Variants of an antibody Fv against an acyl carrier protein

The target is the Act minimal PKS acyl carrier protein from Actinomycetes: MRLTQADLVRAIRAAAGDSELADLDGDILELRFDELGYDSLALLEVAATLRRTHGITVPEDAVVELGTPAELLRFVNEGVR

The starting Fv, with its heavy (HC) and light (LC) chains each numbered sequentially, is: VH: EVQLVQSGAEVKKPGESLKISCKGSGYTSTIYRIGWVRQMPGKGLEWMGMIIALVDLVYYSEKFKVQVTISADKSISTAYLQWSSLKASDTAMYYCARPKSGWSTELAYWGQGTLVTVSS VL: DIVMTQTPLSLSVTPGQPASISCRSSQSLLRRNGKTFLHWYLQKPGQSPQLLIYEASNRASGVPDRFSGSGSGTDFTLKISRVEAEDVGVYYCMQTLHRTGTFGQGTKVEIK

In silico complex, binder last:
């Protein structure tokens, strides 16, 4: 299974709403989630959404270590747990 | 509670290989993000690179990216810094350090350092 | 690469007097979330570095309130309101704006 940036952006918008700090359809992969305007609670909601929509599990202890969209996508796509 | 414990001092000759270690404790996630800092004798601190072991990403300073390899073994909570061929100019103290989390960038926890001496 | 320049490189201070260390970056360290990726460390003689100030102005846990950080953009200052003997060592600023970091050259603080 390959989660795309577009898939992640849909999950972010559904779980936490649009960003007021950046265009989520732009070059955001290396921006920190808090640079996009989200906190770790928001990322937990994104993780719950990804579980529901894609069957993907992002454990809570991984959420505190996944600081960018690129890191999250690598985590879920490379099978690292 | 978070602790980073580094391997002991090394005395090597030019041309030899070396792998030094940084073992994390406190939480399993302690090793998930580890940086390395060099300090040459009498000199300042130099950021070398960081491994994000959770996702197998390594970021290097341009100065160091062809000189060293940074790696980790999550199963034994250990990060590594290694050289394939040491030079006398590699003589330095090497620290491992980590931020509080992947959402922080400041190096909050530091190992005790590993002194590497390379002399002919 | 982002260049970090500290001044002075050496500082001799009478106990109880204030000290001030400047750090300048070659580009702004402010990100769009309002955070500034500039940190201060102290390395006491024979010890590992320790975090003093993170994100320009926040004291790390256990750091006395005589230490304060200020500045934004490219110009930053670490102040010690009253230098004590235990404050001897080398102070470093560090930027972490992107996925890599850079330390300043260090400022050695001594008691005279």
């Amino acid at each position: 299974m390959r989660l795309t940036q577009a898939d992640l952006v849909r999950a972010i918008r559904a779980a936490a709403g649009d960003s007021e700090l950046a265009d989520l359809d732009g070059d955001i992969l290396e921006l920190r989630f808090d640079e996009l305007g989200y906190d770790s609670l928001a990322l937990l909601e994104v993780a719950a959404t990804l579980r529901r929509t894609h069957g993907i599990t992002v454990p809570e202890d991984a959420v505190v270590e996944l600081g960018t969209p690129a890191e999250l996508l690598r985590f879920v796509n490379e099978g690292v747990r | 509670e978070v602790q980073l414990v580094q391997s002991g001092a090394e005395v090597k000759k030019p041309g030899e290989s070396l792998k030094i270690s940084c073992k994390g404790s406190g939480y399993t996630s302690t090793i998930y993000r580890i940086g390395w800092v060099r300090q040459m004798p009498g000199k300042g601190l130099e950021w070398m690179g960081m491994i994000i072991a959770l996702v197998d990403l390594v970021y290097y300073s341009e100065k160091f990216k062809v000189q060293v390899t940074i790696s980790a073994d999550k199963s034994i909570s250990t990060a590594y810094l290694q050289w394939s061929s040491l030079k006398a100019s590699d003589t330095a103290m090497y620290y491992c350090a980590r931020p509080k989390s992947g959402w922080s960038t400041e190096l909050a926890y530091w190992g005790q350092g590993t002194l590497v001496t390379v002399s002919s | 690469d982002i260049v970090m320049t500290q001044t002075p490189l050496s500082l001799s201070v009478t106990p109880g007097q204030p000290a001030s260390i400047s750090c300048r970056s070659s580009q702004s360290l402010l990100r769009r979330n309002g955070k500034t990726f500039l940190h201060w460390y102290l390395q006491k003689p024979g010890q590992s570095p320790q975090l003093l100030i993170y994100e320009a102005s926040n004291r790390a846990s256990g750091v006395p309130d005589r230490f304060s950080g200020s500045g934004s953009g490219t110009d930053f200052t670490l102040k010690i309101s009253r230098v004590e003997a235990e404050d001897v060592g080398v102070y470093y600023c560090m930027q972490t704006l992107h996925r890599t970091g850079t330390f300043g050259q260090g400022t050695k603080v001594e008691i005279k």

However plausible they look, all structures and binding effects here are computed predictions, not measurements.

1. LC R31 forms a salt bridge with target E35 but lies near the like-charged target R32. True or false: with LC R31->K, predicted binding falls below that of the starting sequence? False; it is about the same, so the start remains the parent sequence. Lysine keeps the bridge and avoids the like-charge contact, suggesting that either positive side chain serves.

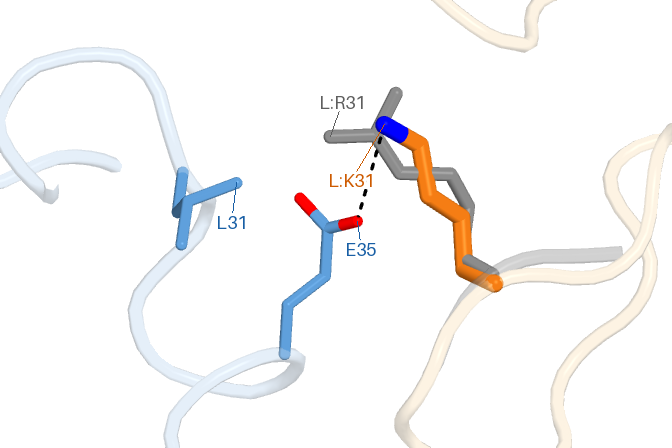
LC R31->K is shown with target L31 and E35, the old side chain in gray, the new in orange and the target's residues in blue. Each close-up shows one of several predicted models, with close polar atoms joined by dashes; the text follows the consensus of the predictions, so the two can differ.

2. HC I52 grazes target E71, and LC R99 pairs with target E30. How do HC I52->V and LC R99->N together change binding? They are predicted to boost it, and both enter the parent sequence. Valine rests against target E71, which gains a hydrogen bond from HC Y59, while asparagine hydrogen-bonds to target R32 and the backbone of E30. A closer fit seems likely, though neither swap can be credited alone.

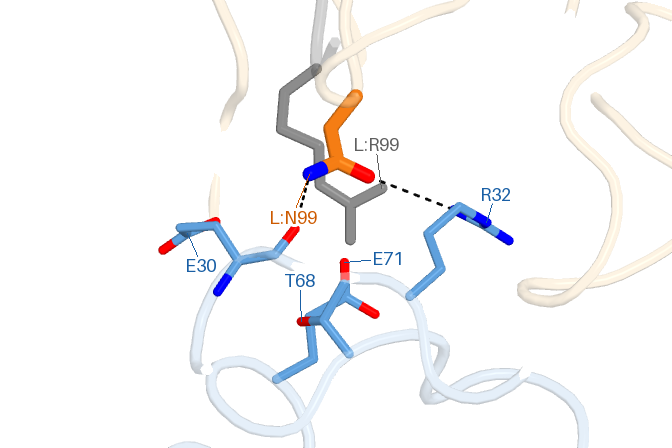
LC R99->N is shown with target E30, R32, T68 and E71.

3. HC T105 leans on target R32, and LC K35 forms a salt bridge with target D34. Should HC T105->D with LC K35->R be avoided? Not necessarily; the pair is neutral in the model, and the parent sequence stands. Arginine keeps the existing bridge, and aspartate adds one to target R32. Perhaps the new attraction only repays the cost of stripping water from the charges.

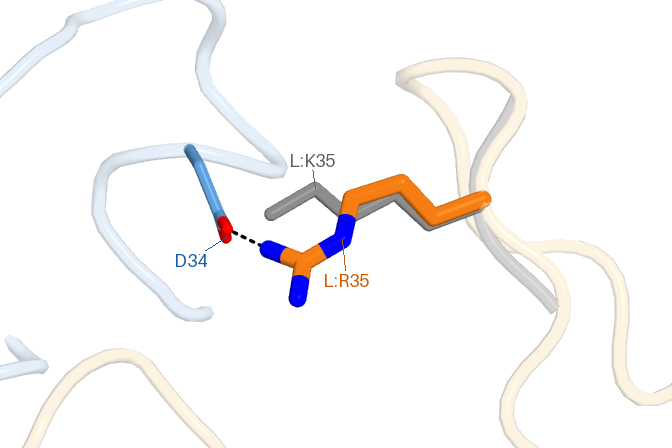
LC K35->R is shown with target D34.

4. LC F37 lies against target R32. Does the LC F37->Y variant enhance binding? Yes, predicted binding improves, and the swap is kept. Tyrosine only brushes target R32, D34 and E35, and some neighboring contacts disappear, so the contacts do not explain the gain.

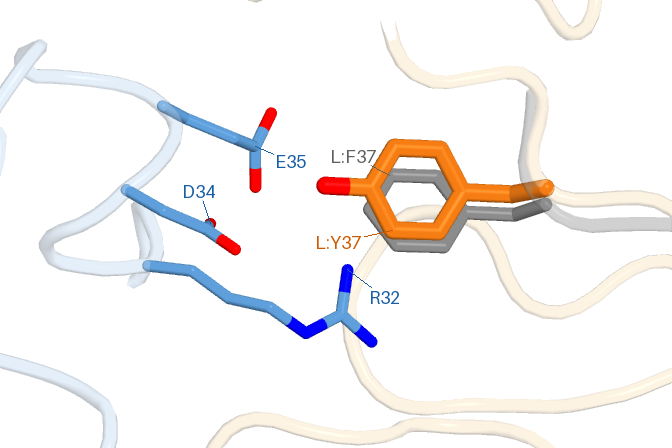
LC F37->Y is shown with target R32, D34 and E35.

5. HC Y59 hydrogen-bonds to target E71. True or false: with HC Y59->F, the Fv is expected to bind less well than the parent sequence? True, so tyrosine stays. Phenylalanine makes no lasting contact with the target, which suggests that the hydroxyl is what makes this ring useful beside a carboxylate.

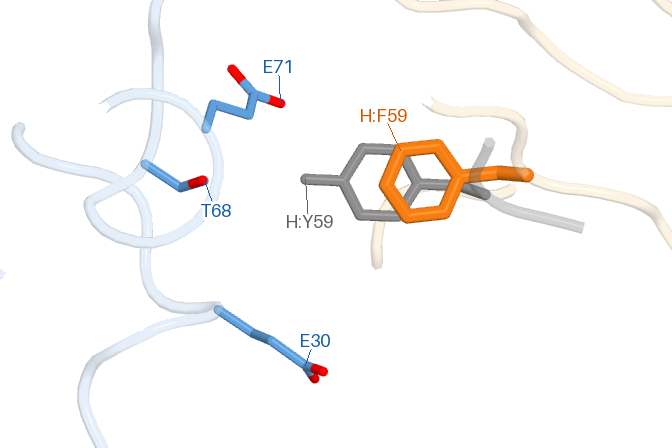
HC Y59->F is shown with target E30, T68 and E71.

6. HC L57 rests on target R74. What does HC L57->H do? It leaves predicted binding about as is, and is not adopted. Histidine adds a hydrogen bond to target R74, but the backbones of HC V55 and HC D56 lose theirs, plausibly an even trade.

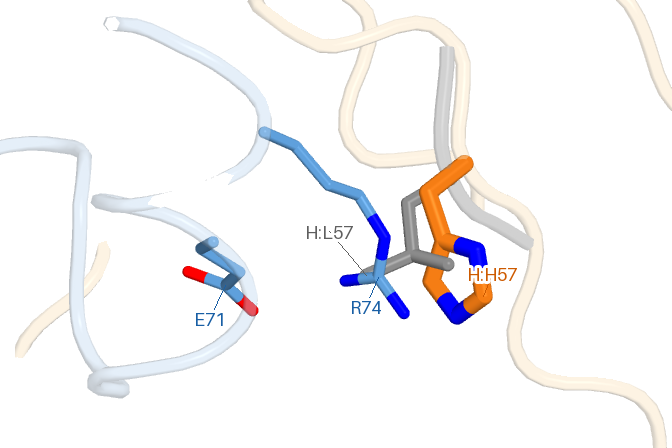
HC L57->H is shown with target E71 and R74.

7. HC R33 pairs with target E71 and hydrogen-bonds to the target's E65 backbone. HC W103, in CDR-H3, nestles among target F33, D34, Y38, D39, S40, L43 and V64 and bonds to the V63 backbone. Should HC R33->H with HC W103->Y be avoided? Yes; computed binding drops sharply, and both are discarded. Histidine engages target E65 but loses the E71 bridge, while tyrosine reaches only target F33, S40, V64 and the L66 backbone. Lost charge, reduced packing or both could be responsible.

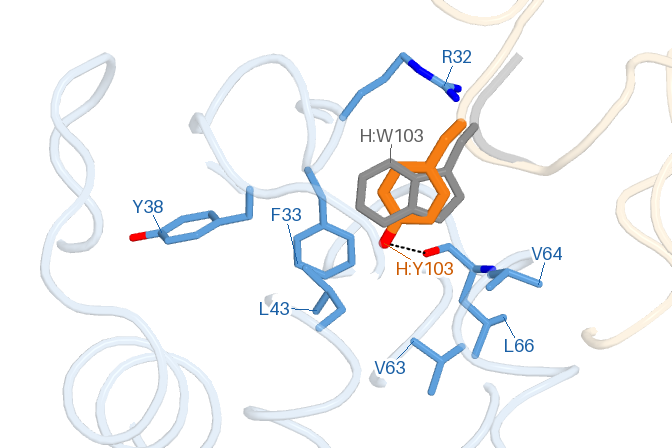
HC W103->Y is shown with target R32, F33, Y38, L43, V63, V64 and L66.

8. HC Y32 sits against target E65, and HC S101 skims target V64 and E65. Is binding enhanced by HC Y32->G with HC S101->N? Yes, according to the prediction, and both join the parent sequence. Glycine hardly reaches target E65 and asparagine stays as peripheral as serine, so the contacts reveal neither the cause nor which swap matters.

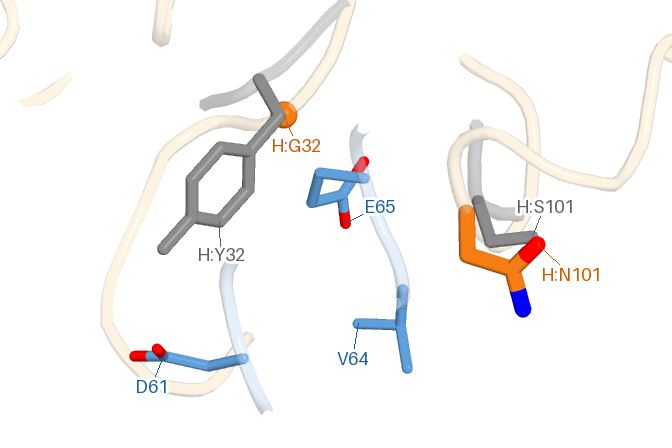
HC Y32->G and HC S101->N are shown with target D61, V64 and E65.

9. HC L57 now just grazes target E71 and R74, while HC W103 covers the patch around target F33. True or false: HC L57->E with HC W103->Q lowers predicted binding? True, by a wide margin, and neither is kept. Glutamate forms a salt bridge with target R74. Glutamine makes hydrogen bonds but retains only target L43 as a packing partner, so losing the broad ring is a likely cause, though not an isolated one.

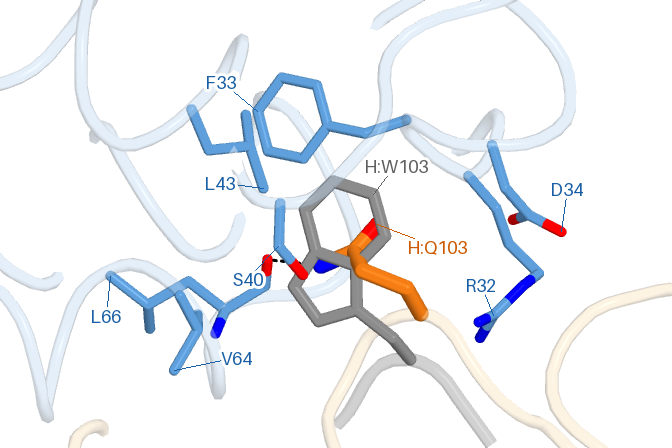
HC W103->Q is shown with target R32, F33, D34, S40, L43, V64 and L66.

10. HC S29 makes glancing contact with target D61. How does HC S29->L change binding? Modelled binding hardly moves, and serine remains. Leucine finds no steady partner, so this position probably lies at the edge of the interface.

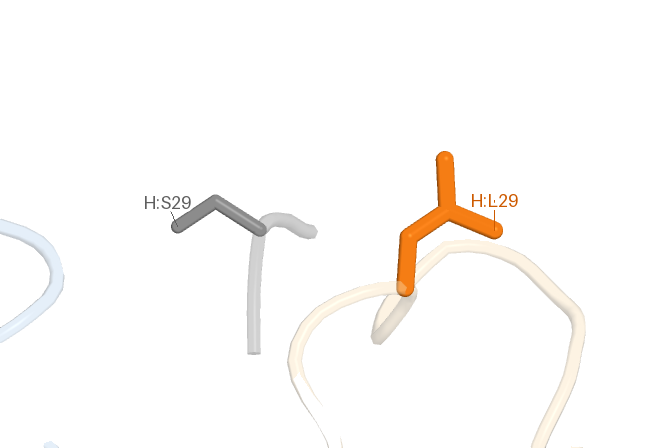
HC S29->L is shown with the old binder laid onto the new pose and no target residue close enough to draw.

11. HC V55 lies against target R74 and F75, and HC W103 spans the patch around target F33 and L43. Should HC V55->I with HC W103->R be avoided? Yes, predicted binding drops, and the parent sequence holds. Isoleucine extends its packing to target L66 and E71, but arginine only skims the tryptophan's site. Despite the acidic residues nearby, a flexible positive side chain seems a poor substitute for a ring, although isoleucine may share the blame.

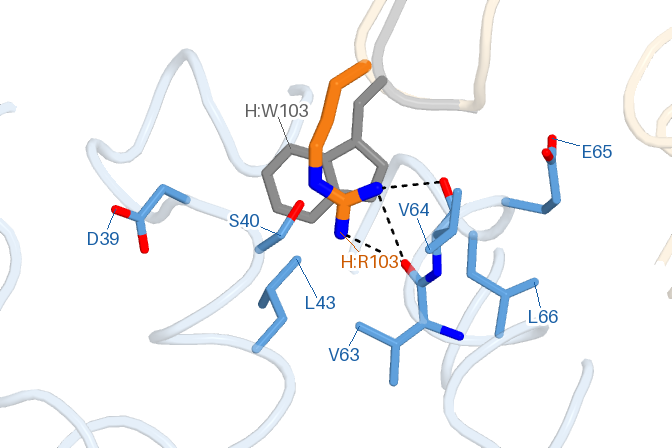
HC W103->R is shown with target D39, S40, L43 and V63 through L66.

12. HC D56 hydrogen-bonds through its backbone to target R74. Does the HC D56->E variant enhance binding? No, the prediction is essentially unaltered, and aspartate stays. The bond persists, presumably because it does not depend on side-chain length.

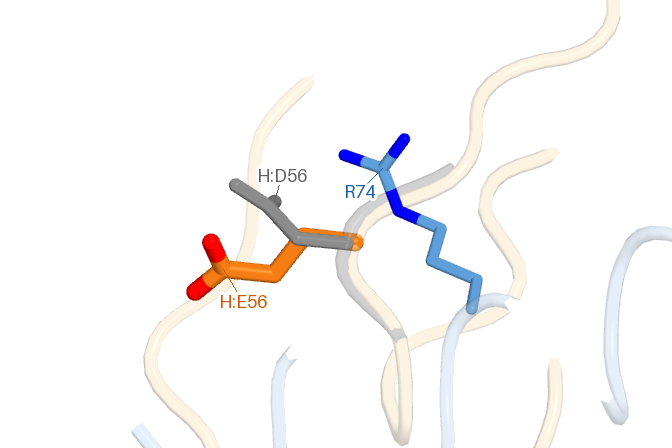
HC D56->E is shown with target R74.

13. HC T30 brushes target E65, while HC W103 supplements its packing with hydrogen bonds to the target's V63 and L66 backbones. True or false: HC T30->R with HC W103->F weakens predicted binding? False; it roughly matches the parent sequence, which is retained. Phenylalanine keeps much of the packing without those bonds, and arginine gains a salt bridge to target D61 and contact with A62. Either phenylalanine is tolerated or arginine offsets its cost.

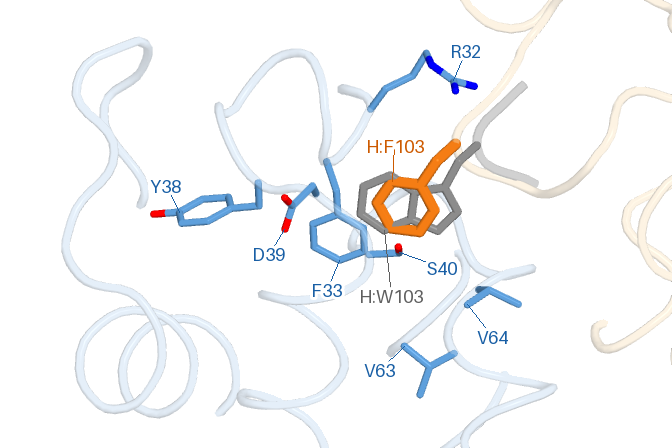
HC W103->F is shown with target R32, F33, Y38, D39, S40, V63 and V64.

14. HC L54 tucks against target A62, L66 and F75. What does HC L54->E do to binding? It is predicted to erode it, so leucine stays. Glutamate holds on to target F75 alone, and its charge probably suits this hydrophobic patch poorly.

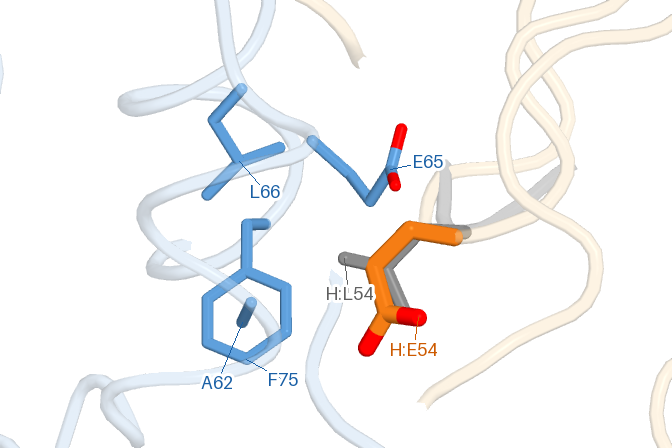
HC L54->E is shown with target A62, E65, L66 and F75.

15. HC L54 occupies that same patch, and LC N99 hydrogen-bonds to target R32 and the E30 backbone. Should HC L54->N with LC N99->S be avoided? Yes; expected binding falls steeply, and the variant is set aside. The new asparagine touches only target F75, and serine makes neither hydrogen bond. Weakening separate parts of the interface at once may explain the size of the drop.

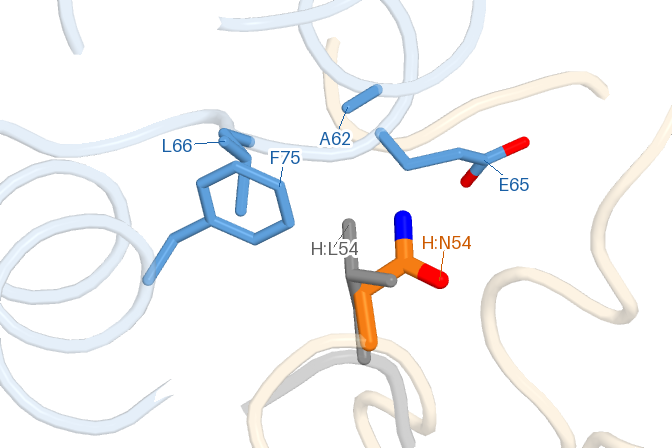
HC L54->N is shown with target A62, E65, L66 and F75.

16. HC W103 sits by target F33 and L43, while LC N99 links target E30 and R32. Is binding enhanced by HC W103->F with LC N99->Y? No, it is diminished in the model, and neither is carried forward. Phenylalanine again lacks the tryptophan's hydrogen bonds. Tyrosine keeps the bond to the target's E30 backbone and leans on E30 and T68, but gives up the bond to target R32. That loss may matter, or phenylalanine may carry a cost that HC T30->R masks in variant 13.

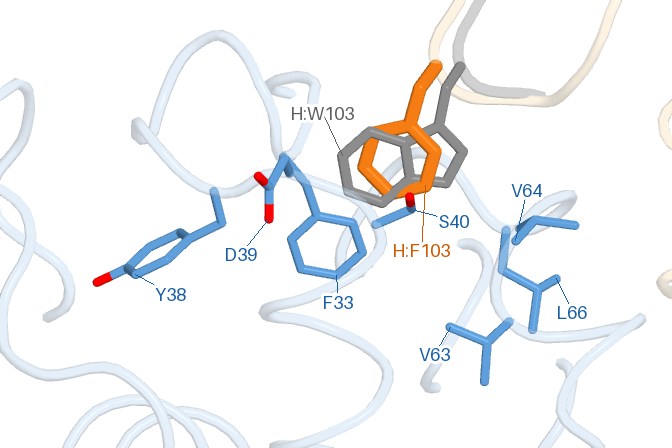
HC W103->F is shown with target F33, Y38, D39, S40, V63, V64 and L66.

17. HC V52 rests against target E71. True or false: with HC V52->S, the Fv is predicted to bind less well than the parent sequence? True, and valine remains. Serine scarcely reaches target E65 and E71, and HC R33 loses its bond to the target's E65 backbone. Valine's bulk may both fill the space and steady that arginine.

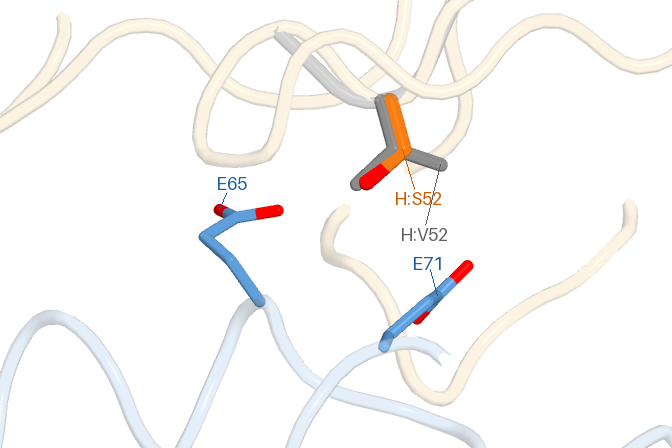
HC V52->S is shown with target E65 and E71.

The best design carries HC Y32->G, HC I52->V, HC S101->N, LC F37->Y and LC R99->N, and is predicted to bind far better than the start. Its sequence is: VH: EVQLVQSGAEVKKPGESLKISCKGSGYTSTIGRIGWVRQMPGKGLEWMGMIVALVDLVYYSEKFKVQVTISADKSISTAYLQWSSLKASDTAMYYCARPKNGWSTELAYWGQGTLVTVSS VL: DIVMTQTPLSLSVTPGQPASISCRSSQSLLRRNGKTYLHWYLQKPGQSPQLLIYEASNRASGVPDRFSGSGSGTDFTLKISRVEAEDVGVYYCMQTLHNTGTFGQGTKVEIK

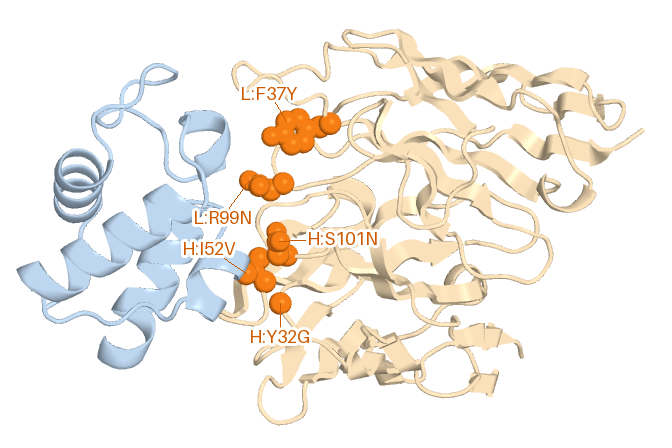
The final complex is shown with the target in pale blue, the binder in pale orange and the side chains that differ from the start as orange spheres.

So what does this target want from a binder? The predictions favor hydrophobic anchors surrounded by well-placed polar groups. Tryptophan suits HC 103, where it covers the patch around target F33, L43 and V64 and donates hydrogen bonds to the backbone. Leucine suits HC 54, against target A62, L66 and F75. Around target E71, the favored set is a compact valine at HC 52, a tyrosine hydroxyl at HC 59 and arginine at HC 33. Asparagine at LC 99 ties in target E30 and R32, while the positive HC R98, LC R31 and LC K35 meet target E65, E35 and D34, respectively. LC Y37 and the pairing of HC G32 with HC N101 are also favored, for reasons the contacts leave open.

The predictions argue against polar replacements at HC 52 or HC 54 and against removing the HC Y59 hydroxyl. Variants with tyrosine, glutamine or arginine at HC 103, or serine or tyrosine at LC 99, also fare worse, though each carries a second swap. Even on this acidic target, an added salt bridge is no guarantee of better predicted binding.